# A nanobody against an enterobacterial SH3 domain-containing protein

The target is an SH3 domain-containing protein from Enterobacterales: MKALIILLLSFSPMISHAEDYCSSVSDKADTERAIIPSSDSGYKVSGKGRAYFYSAPDEKCAIKNLFIIPGDLVNASADYNNYTYIMYFTKDGKDVEGWVKSNQLTPTGTGIGPSDNN

The starting nanobody, numbered sequentially along its chain, is: QVQLVESGGGLVQAGGSLRLSCAASGRTILVRSMGWFRQAQGKEREFVATINLNNGDTYYTNSVKGRFTISRDDATNTVYLQMNSLKPEDTAIYYCAAQLGLYDEPALEPDDYNYWGQGTQVTVSS

In silico complex, binder last:
């Protein structure tokens, strides 16, 4: 288990309070999440709006301005509380990971590795 | 998890120049824009200048156009604000700010920014 409680050296006392709450939500999600097998990990952003990243699976934990758009392809690893934990690779080779609302994602039927064995 | 450190503030006579610097460190890979805001005593924080680190586009508030230039070091996530022809009304605390993002959009409001520096004082005497 990573020491997630001290994950961010934040910018202001108000930001630190939000990070404490979101860190506790993230810790709970880490113990309770439903794992998505890597063979089923292929998803795309669907619908008509921006899909924002969340630092934890809770409405209060949205990350301003960090979003992906319909048609973007992602790899999902877990579900919790109507959020899906995903990894997104930018065209210039950077990676972004975090929670996205599950109703903004649709399976593509693809994944990583052998089917049905994770 | 982005830290911003401003430097270069100080006291200068009207008509003088100062150059502010803002160094970003930490997980800067997702920083799309960096900008400068200022807050004069008794006033709200206001936009000064911003630069998109991906495409180089710059935006300025009207009162500084032609006098201030925002720029970046291409090798680092460091931005500069060259302030020329300074006026007493430019007196303020200047804050550096960084916006996370994956897409190029103008960042002209404080709410567009995720991280803030602690500020550096600029005082312009008449």
């Amino acid at each position: 288990m990573k020491a997630l409680i001290i994950l961010l050296l934040s910018f202001s006392p108000m930001i630190s309070h939000a990070e404490d709450y979101c860190s506790s939500v993230s810790d709970k999600a880490d113990t309770e999440r439903a794992i998505i097998p890597s063979s089923d990990s292929g998803y795309k952003v669907s619908g008509k709006g921006r899909a924002y990243f969340y630092s934890a699976p809770d409405e209060k934990c949205a990350i301003k301005n960090l979003f992906i758009i319909p048609g973007d392809l992602v790899n999902a690893s877990a579900d919790y509380n109507n959020y899906t934990y995903i990894m997104y690779f930018t065209k210039d080779g950077k990676d972004v990971e975090g929670w996205v609302k599950s109703n903004q994602l649709t399976p593509t039927g693809t994944g990583i590795g052998p089917s049905d064995n994770n | 998890q982005v830290q911003l450190v401003e430097s270069g503030g100080g006291l200068v006579q009207a008509g003088g120049s100062l150059r502010l610097s803002c160094a970003a460190s930490g997980r800067t890979i997702l920083v799309r824009s960096m900008g400068w805001f200022r807050q004069a005593q008794g006033k709200e924080r206001e936009f000064v200048a911003t630069i998109n680190l991906n495409n180089g586009d710059t935006y300025y508030t009207n009162s500084v156009k032609g006098r201030f230039t925002i720029s970046r070091d291409d090798a680092t996530n460091t931005v500069y604000l060259q302030m020329n022809s300074l006026k007493p009304e430019d007196t303020a605390i200047y804050y550096c700010a960084a916006q996370l993002g994956l897409y190029d959009e103008p960042a002209l409001e404080p709410d567009d920014y995720n991280y803030w520096g602690q500020g550096t004082q600029v005082t312009v005497s008449s």

All structures and binding effects described here are predicted by computation rather than measured in the laboratory.

## The CDR loops and target K94

The first design is I29F/Q99L/A107G. In the starting binder, which serves as the baseline, I29 of CDR1 rests against target K94 and forms a backbone hydrogen bond with it. In CDR3, Q99 lies against target N65, and A107 has no lasting contact. Together, the changes are predicted to make the nanobody bind worse. The variant cannot be placed reliably on the target, so no new contacts can be read. Leucine may suit polar N65 poorly, but any of the changes could be responsible.

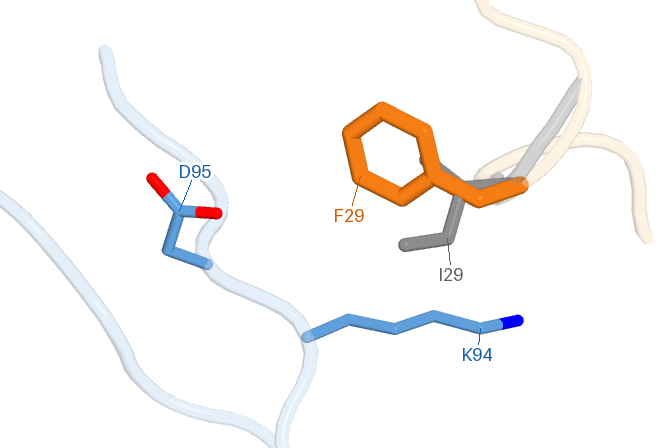
Binder change I29F near target K94 and D95, with the old side chain gray, the new one orange and target residues blue. Dashes in these pictures mark polar contacts in a single prediction; some don't hold up in repeat predictions, and the text doesn't count them.

N54G/L100F alters binder N54, a CDR2 residue without a stable contact, and L100, which grazes target loop residues I63, K64 and N65. The variant shows poorer predicted binding. Its position on the target is uncertain, although a rigid ring might crowd that loop.

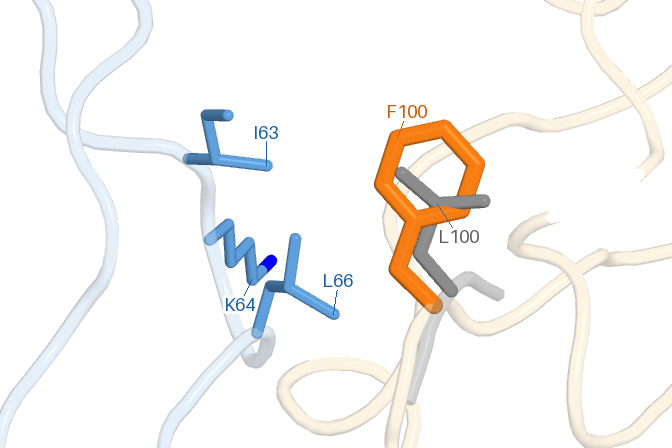
Binder change L100F beside target I63, K64 and L66.

I29S/D57I/P106V returns to the binder residue beside target K94 and also replaces D57 in CDR2 and P106 in CDR3, neither of which holds a contact. The combination strengthens modelled binding and becomes the baseline. S29 keeps the backbone hydrogen bond, which needs no large side chain, while I57 and V106 still make no lasting contact. Binder R32 also no longer sits close to K94. Separating these positive charges may help, though no single change can be credited.

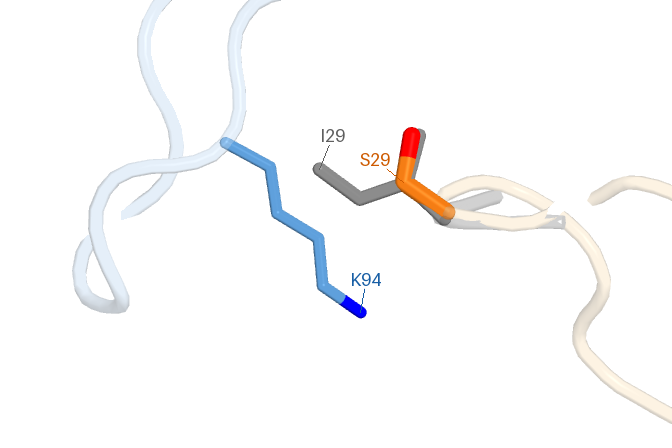
Binder change I29S next to target K94.

## CDR3 along target K64 to F67

Y113R/N114G alters the end of CDR3, where binder Y113 makes a backbone hydrogen bond with target K64 and N114 bonds to that lysine's backbone. If these changes are introduced, the predicted verdict is severe impairment. No dependable complex emerges. Arginine may be unwelcome near a lysine, and glycine removes an amide while loosening the chain.

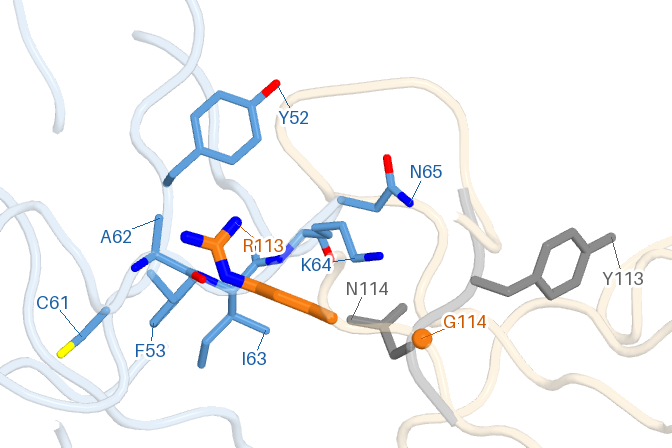
Binder changes Y113R/N114G, laid onto the earlier design's pose, near target Y52, F53 and C61 to N65.

G101Y/L102N/E105D addresses the middle of CDR3. Binder G101 brushes target N65 and L66, L102 nestles against L66, Y88 and V96, and E105 forms a salt bridge with R50. The changes make the nanobody bind far worse in the prediction. The binding geometry is unresolved, but each is a plausible liability: tyrosine adds bulk, asparagine brings polarity to a hydrophobic patch, and aspartate shortens the reach toward R50.

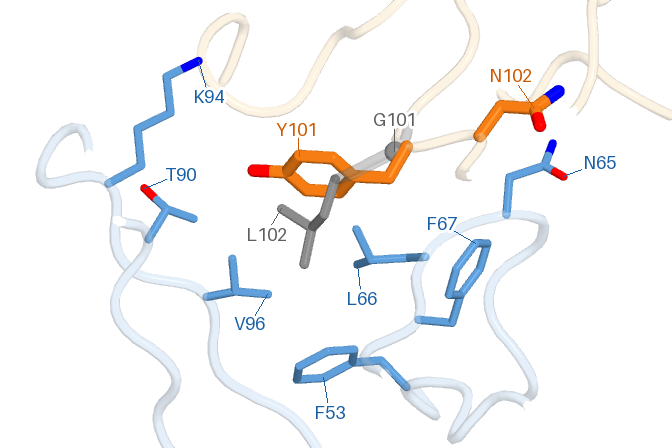
Binder changes L102N and G101Y, laid onto the earlier design's pose, with target F53, N65, L66, F67, T90, K94 and V96.

L102V/D112G/N114D shortens the same leucine and replaces binder D112, which has a backbone hydrogen bond with target N65, and N114, which bonds to the K64 backbone. This variant shows much poorer computed binding. It too lacks a trustworthy pose. Valine may fall short of the hydrophobic patch, and aspartate cannot donate a side-chain hydrogen bond as asparagine can.

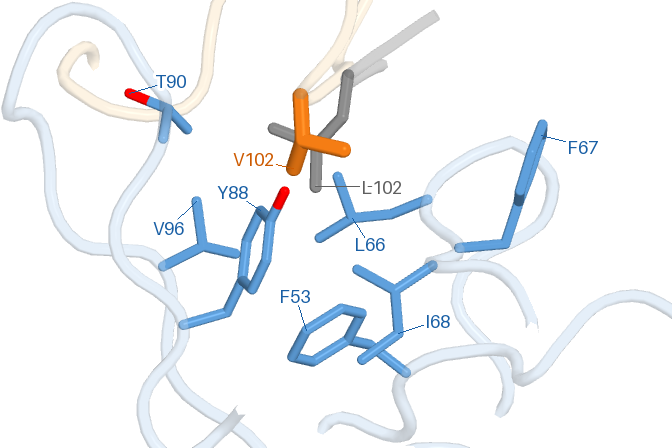
Binder change L102V among target F53, L66, F67, I68, Y88, T90 and V96.

M34R/L100I changes binder M34, a CDR1 residue with no stable contact, and L100, which skims target I63 to N65. The pair strengthens predicted binding and is carried forward as the baseline. I100 forms a backbone hydrogen bond with N65, while the one from binder D112 disappears. Isoleucine branches close to the backbone and may favor an extended shape that suits this loop. R34 makes no lasting contact, but an indirect contribution cannot be excluded.

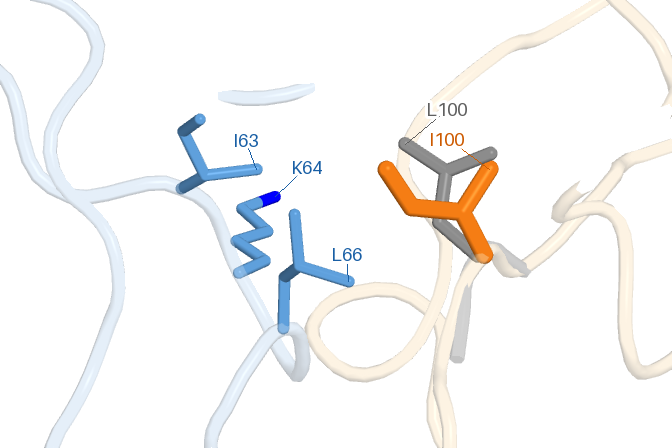
Binder change L100I, with the old binder laid onto the new pose, beside target I63, K64 and L66.

S29F/I100L replaces binder residues that make backbone hydrogen bonds with target K94 and N65, respectively. With these changes, the expected verdict for binding is impairment. F29 leans on K94 without the hydrogen bond, and L100 returns to glancing contact as D112 regains its bond to N65. Binder L102 also loses its packing with target V96. The ring may shift the binder slightly off the hydrophobic patch, though the return to leucine could matter as well.

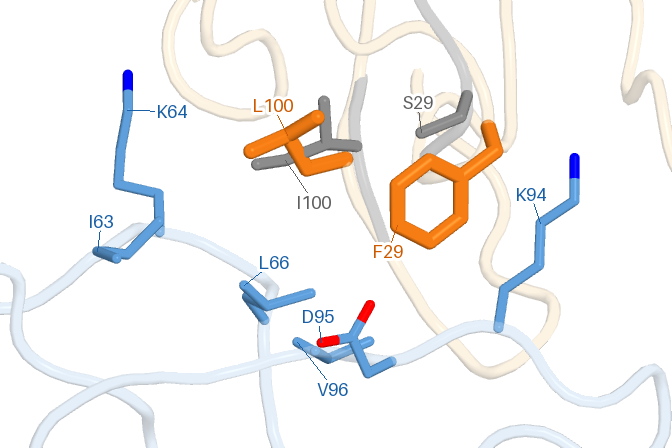
Binder changes I100L and S29F with target I63, K64, L66, K94, D95 and V96.

Q99P changes only the glutamine lying against target N65. It is predicted to make the nanobody bind far worse. P99 keeps no stable contact, and the backbone bond to N65 passes from binder I100 to D112. Proline has neither a long polar side chain nor a backbone NH, and its ring probably distorts the start of CDR3.

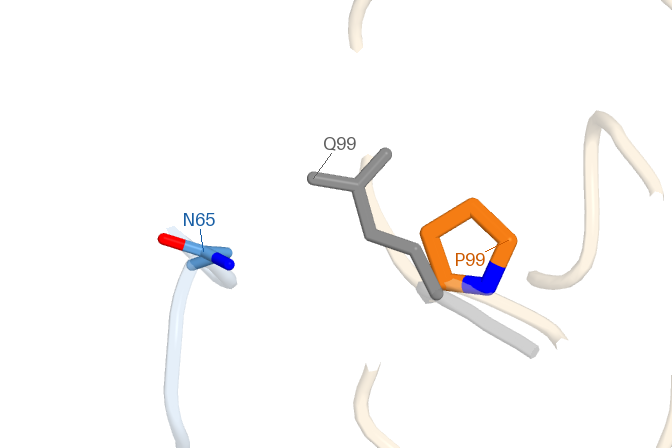
Binder change Q99P near target N65.

## The hydrophobic patch and its neighbors

Q99Y/G101V/L102H enlarges binder Q99 and G101, both near target N65, and replaces the leucine that meets L66, Y88 and V96. The variant shows much poorer predicted binding. Its placement is too uncertain to assign contacts. Histidine is flatter and more polar than leucine, and the other changes may crowd the target loop.

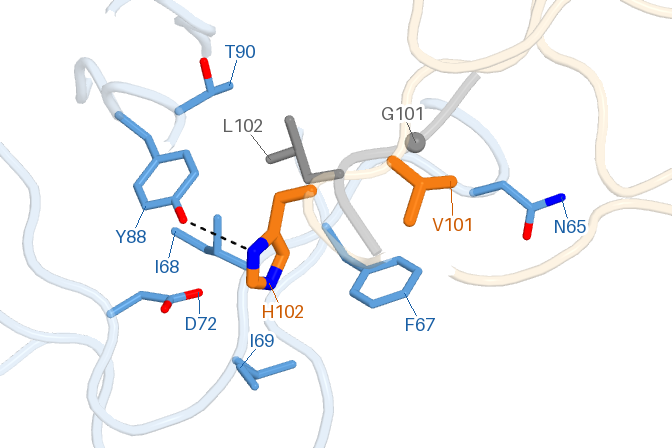
Binder changes L102H and G101V near target N65, F67, I68, I69, D72, Y88 and T90.

G101P/L102S again replaces the glycine skirting target N65 and L66 and the leucine on the patch. The pair greatly weakens modelled binding. Again no reliable arrangement is found. Serine offers little hydrophobic surface, and position 101 may need glycine's small size or flexibility. Since every change at 101 comes with one at 102, their effects cannot be separated.

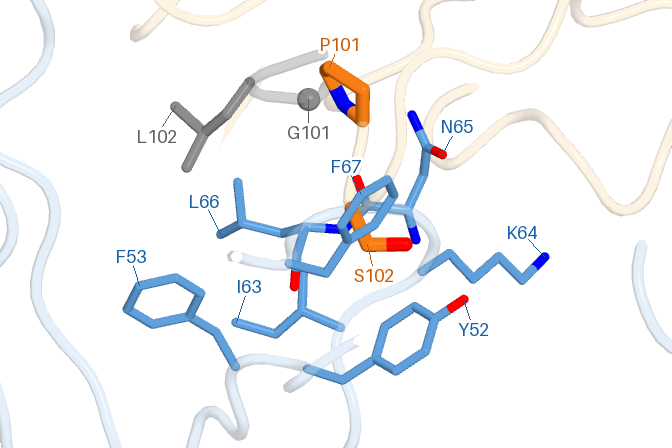
Binder changes G101P/L102S, laid onto the earlier design's pose, with target Y52, F53 and I63 to F67.

S29K/Y103W/D111E spans both CDR1 and CDR3. Binder S29 has its backbone bond with target K94, Y103 lies against F67 and I69 and hydrogen-bonds to D72, and D111 only grazes K64 in this baseline. If these changes are made, the computed verdict is severe impairment. Yet new contacts appear: K29 forms a salt bridge with target D95, E111 a backbone bond with K64, and W103 a bond to the F67 backbone while still resting on F67 and I69. The bonds to K94 and D72 are gone, and the N65 bond moves from I100 to D112. Tyrosine's hydroxyl may be worth more than these gains, though the design does not isolate it.

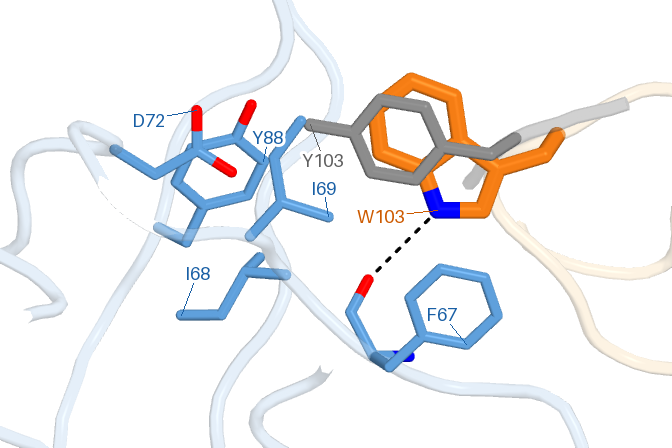
Binder change Y103W beside target F67, I68, I69, D72 and Y88.

I100F/V106T replaces the isoleucine whose backbone bonds to target N65, along with a valine that has no stable contact. The changes are expected to make the nanobody bind far worse. F100 presses against target I63 and L66, but its N65 bond is lost, as is the packing of binder Q99 with N65. T106 makes no lasting contact. The ring may gain hydrophobic contact at the cost of pushing CDR3 away from N65.

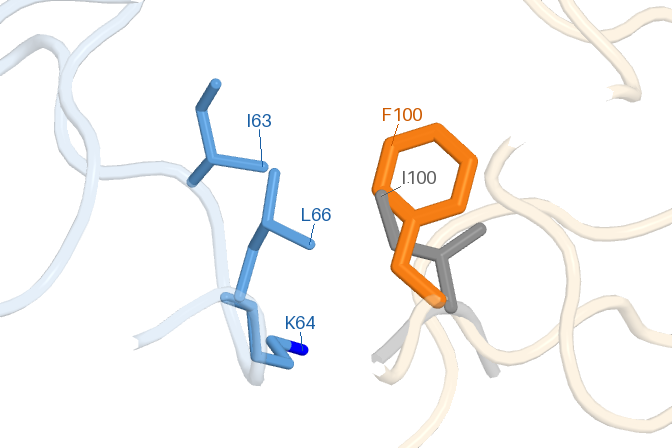
Binder change I100F against target I63, K64 and L66.

## Around target N65 and R50

Q99R is a single change at the glutamine resting on target N65. The variant shows much better predicted binding and becomes the baseline. R99 keeps the packing and adds a hydrogen bond to N65. Binder N114 now bonds to N65 too, and the backbone bond passes from I100 to D112. That same exchange occurs with Q99P, so it is unlikely to explain the gain. More probably, arginine's reach and hydrogen-bond donors organize a polar network around N65.

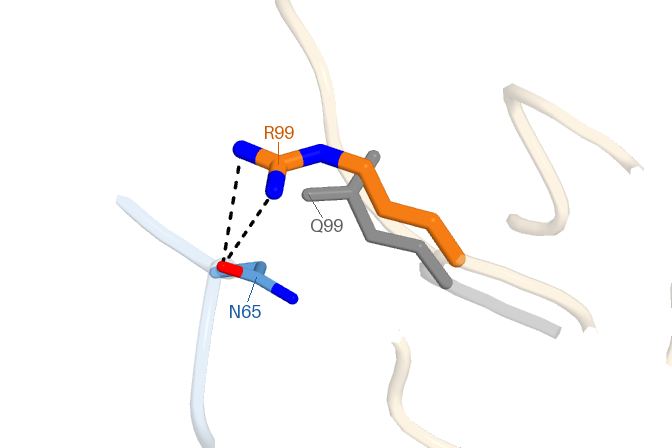
Binder change Q99R beside target N65.

I100F/L102I/E105D alters binder I100, now in light contact with target I63 to L66; L102, on L66, Y88 and V96; and E105, which pairs with R50 and also lies against F67. The combination weakens computed binding. F100 meets I63, and I102 keeps the leucine's partners and adds T90. Binder R32 even gains a salt bridge with target D92. D105, however, loses both R50 and F67, probably because it is too short. That loss may outweigh the gains, although F100 also appears only in designs that fare worse.

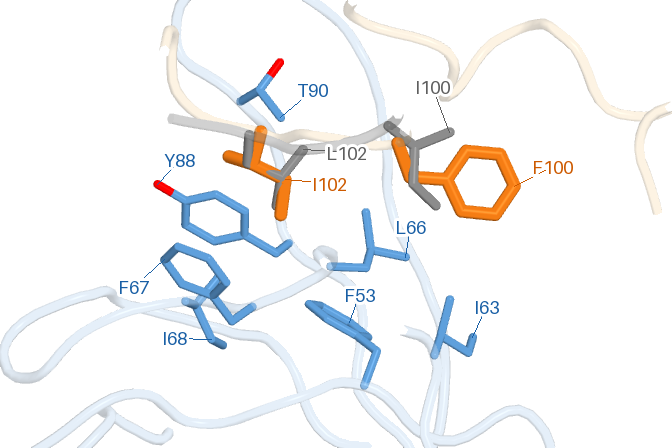
Binder changes L102I and I100F with target F53, I63, L66, F67, I68, Y88 and T90.

N114Y replaces the asparagine that now hydrogen-bonds to both target N65 and the K64 backbone. If it is introduced, the predicted verdict is severe impairment. The complex can no longer be modelled with confidence. Because the change stands alone, it points directly to position 114, where a large ring probably cannot reproduce the compact amide's bonds.

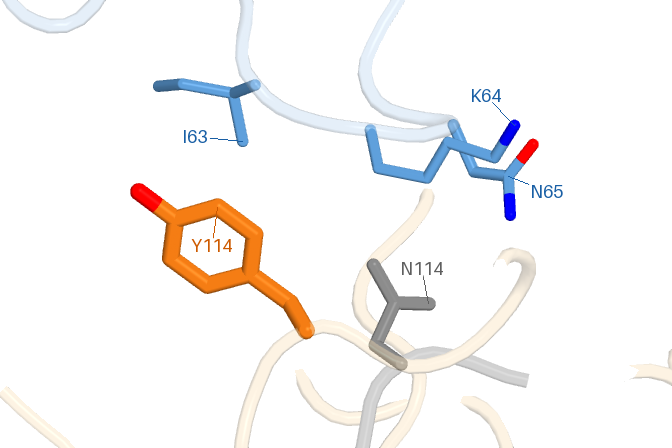
Binder change N114Y near target I63, K64 and N65.

## What the target wants from a binder

The best design combines I29S/M34R/D57I/Q99R/L100I/P106V. It has a confidently modelled interface and is predicted to bind far better than the starting nanobody.

Its sequence is: QVQLVESGGGLVQAGGSLRLSCAASGRTSLVRSRGWFRQAQGKEREFVATINLNNGITYYTNSVKGRFTISRDDATNTVYLQMNSLKPEDTAIYYCAARIGLYDEVALEPDDYNYWGQGTQVTVSS

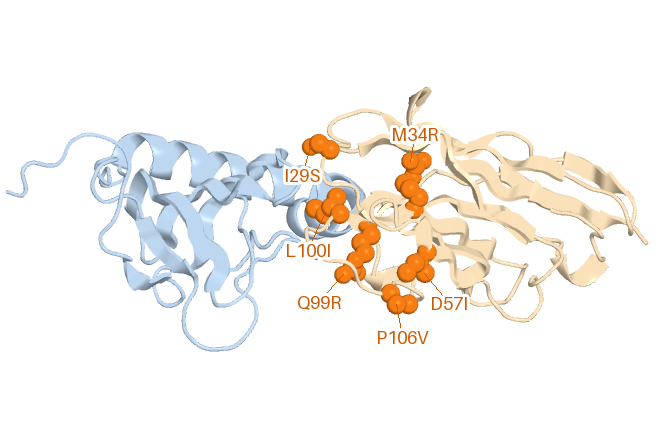
The whole final complex, with the target pale blue, the binder pale orange and side chains that differ from the start as orange spheres.

The predictions favor an interface carried mainly by CDR3. Target K64 and N65 call for well-placed hydrogen bonds: a long donor, arginine, at binder position 99, a compact amide at 114, and backbone bonds from D111, D112 and Y113. The evidence is clearest at 99 and 114, where single changes have large effects.

The neighboring surface favors an aliphatic residue such as L102 against target L66, Y88 and V96, supported by binder L30. Binder Y103 supplies a ring for target F67 and I69 and a hydroxyl for D72, and E105 an acid long enough to reach R50. Beside target K94, a small binder residue such as S29 suffices to keep the backbone bond. I100 and G101 are worth retaining, whereas the roles of R34, I57 and V106 remain unexplained.

The predictions argue against proline at binder position 99 and tyrosine at 114. Less directly, since these come in combinations, they disfavor phenylalanine at 29 or 100, replacing G101, small or polar residues at 102, tryptophan at 103 and aspartate at 105. They favor preserving the fit around target N65 over adding contacts elsewhere.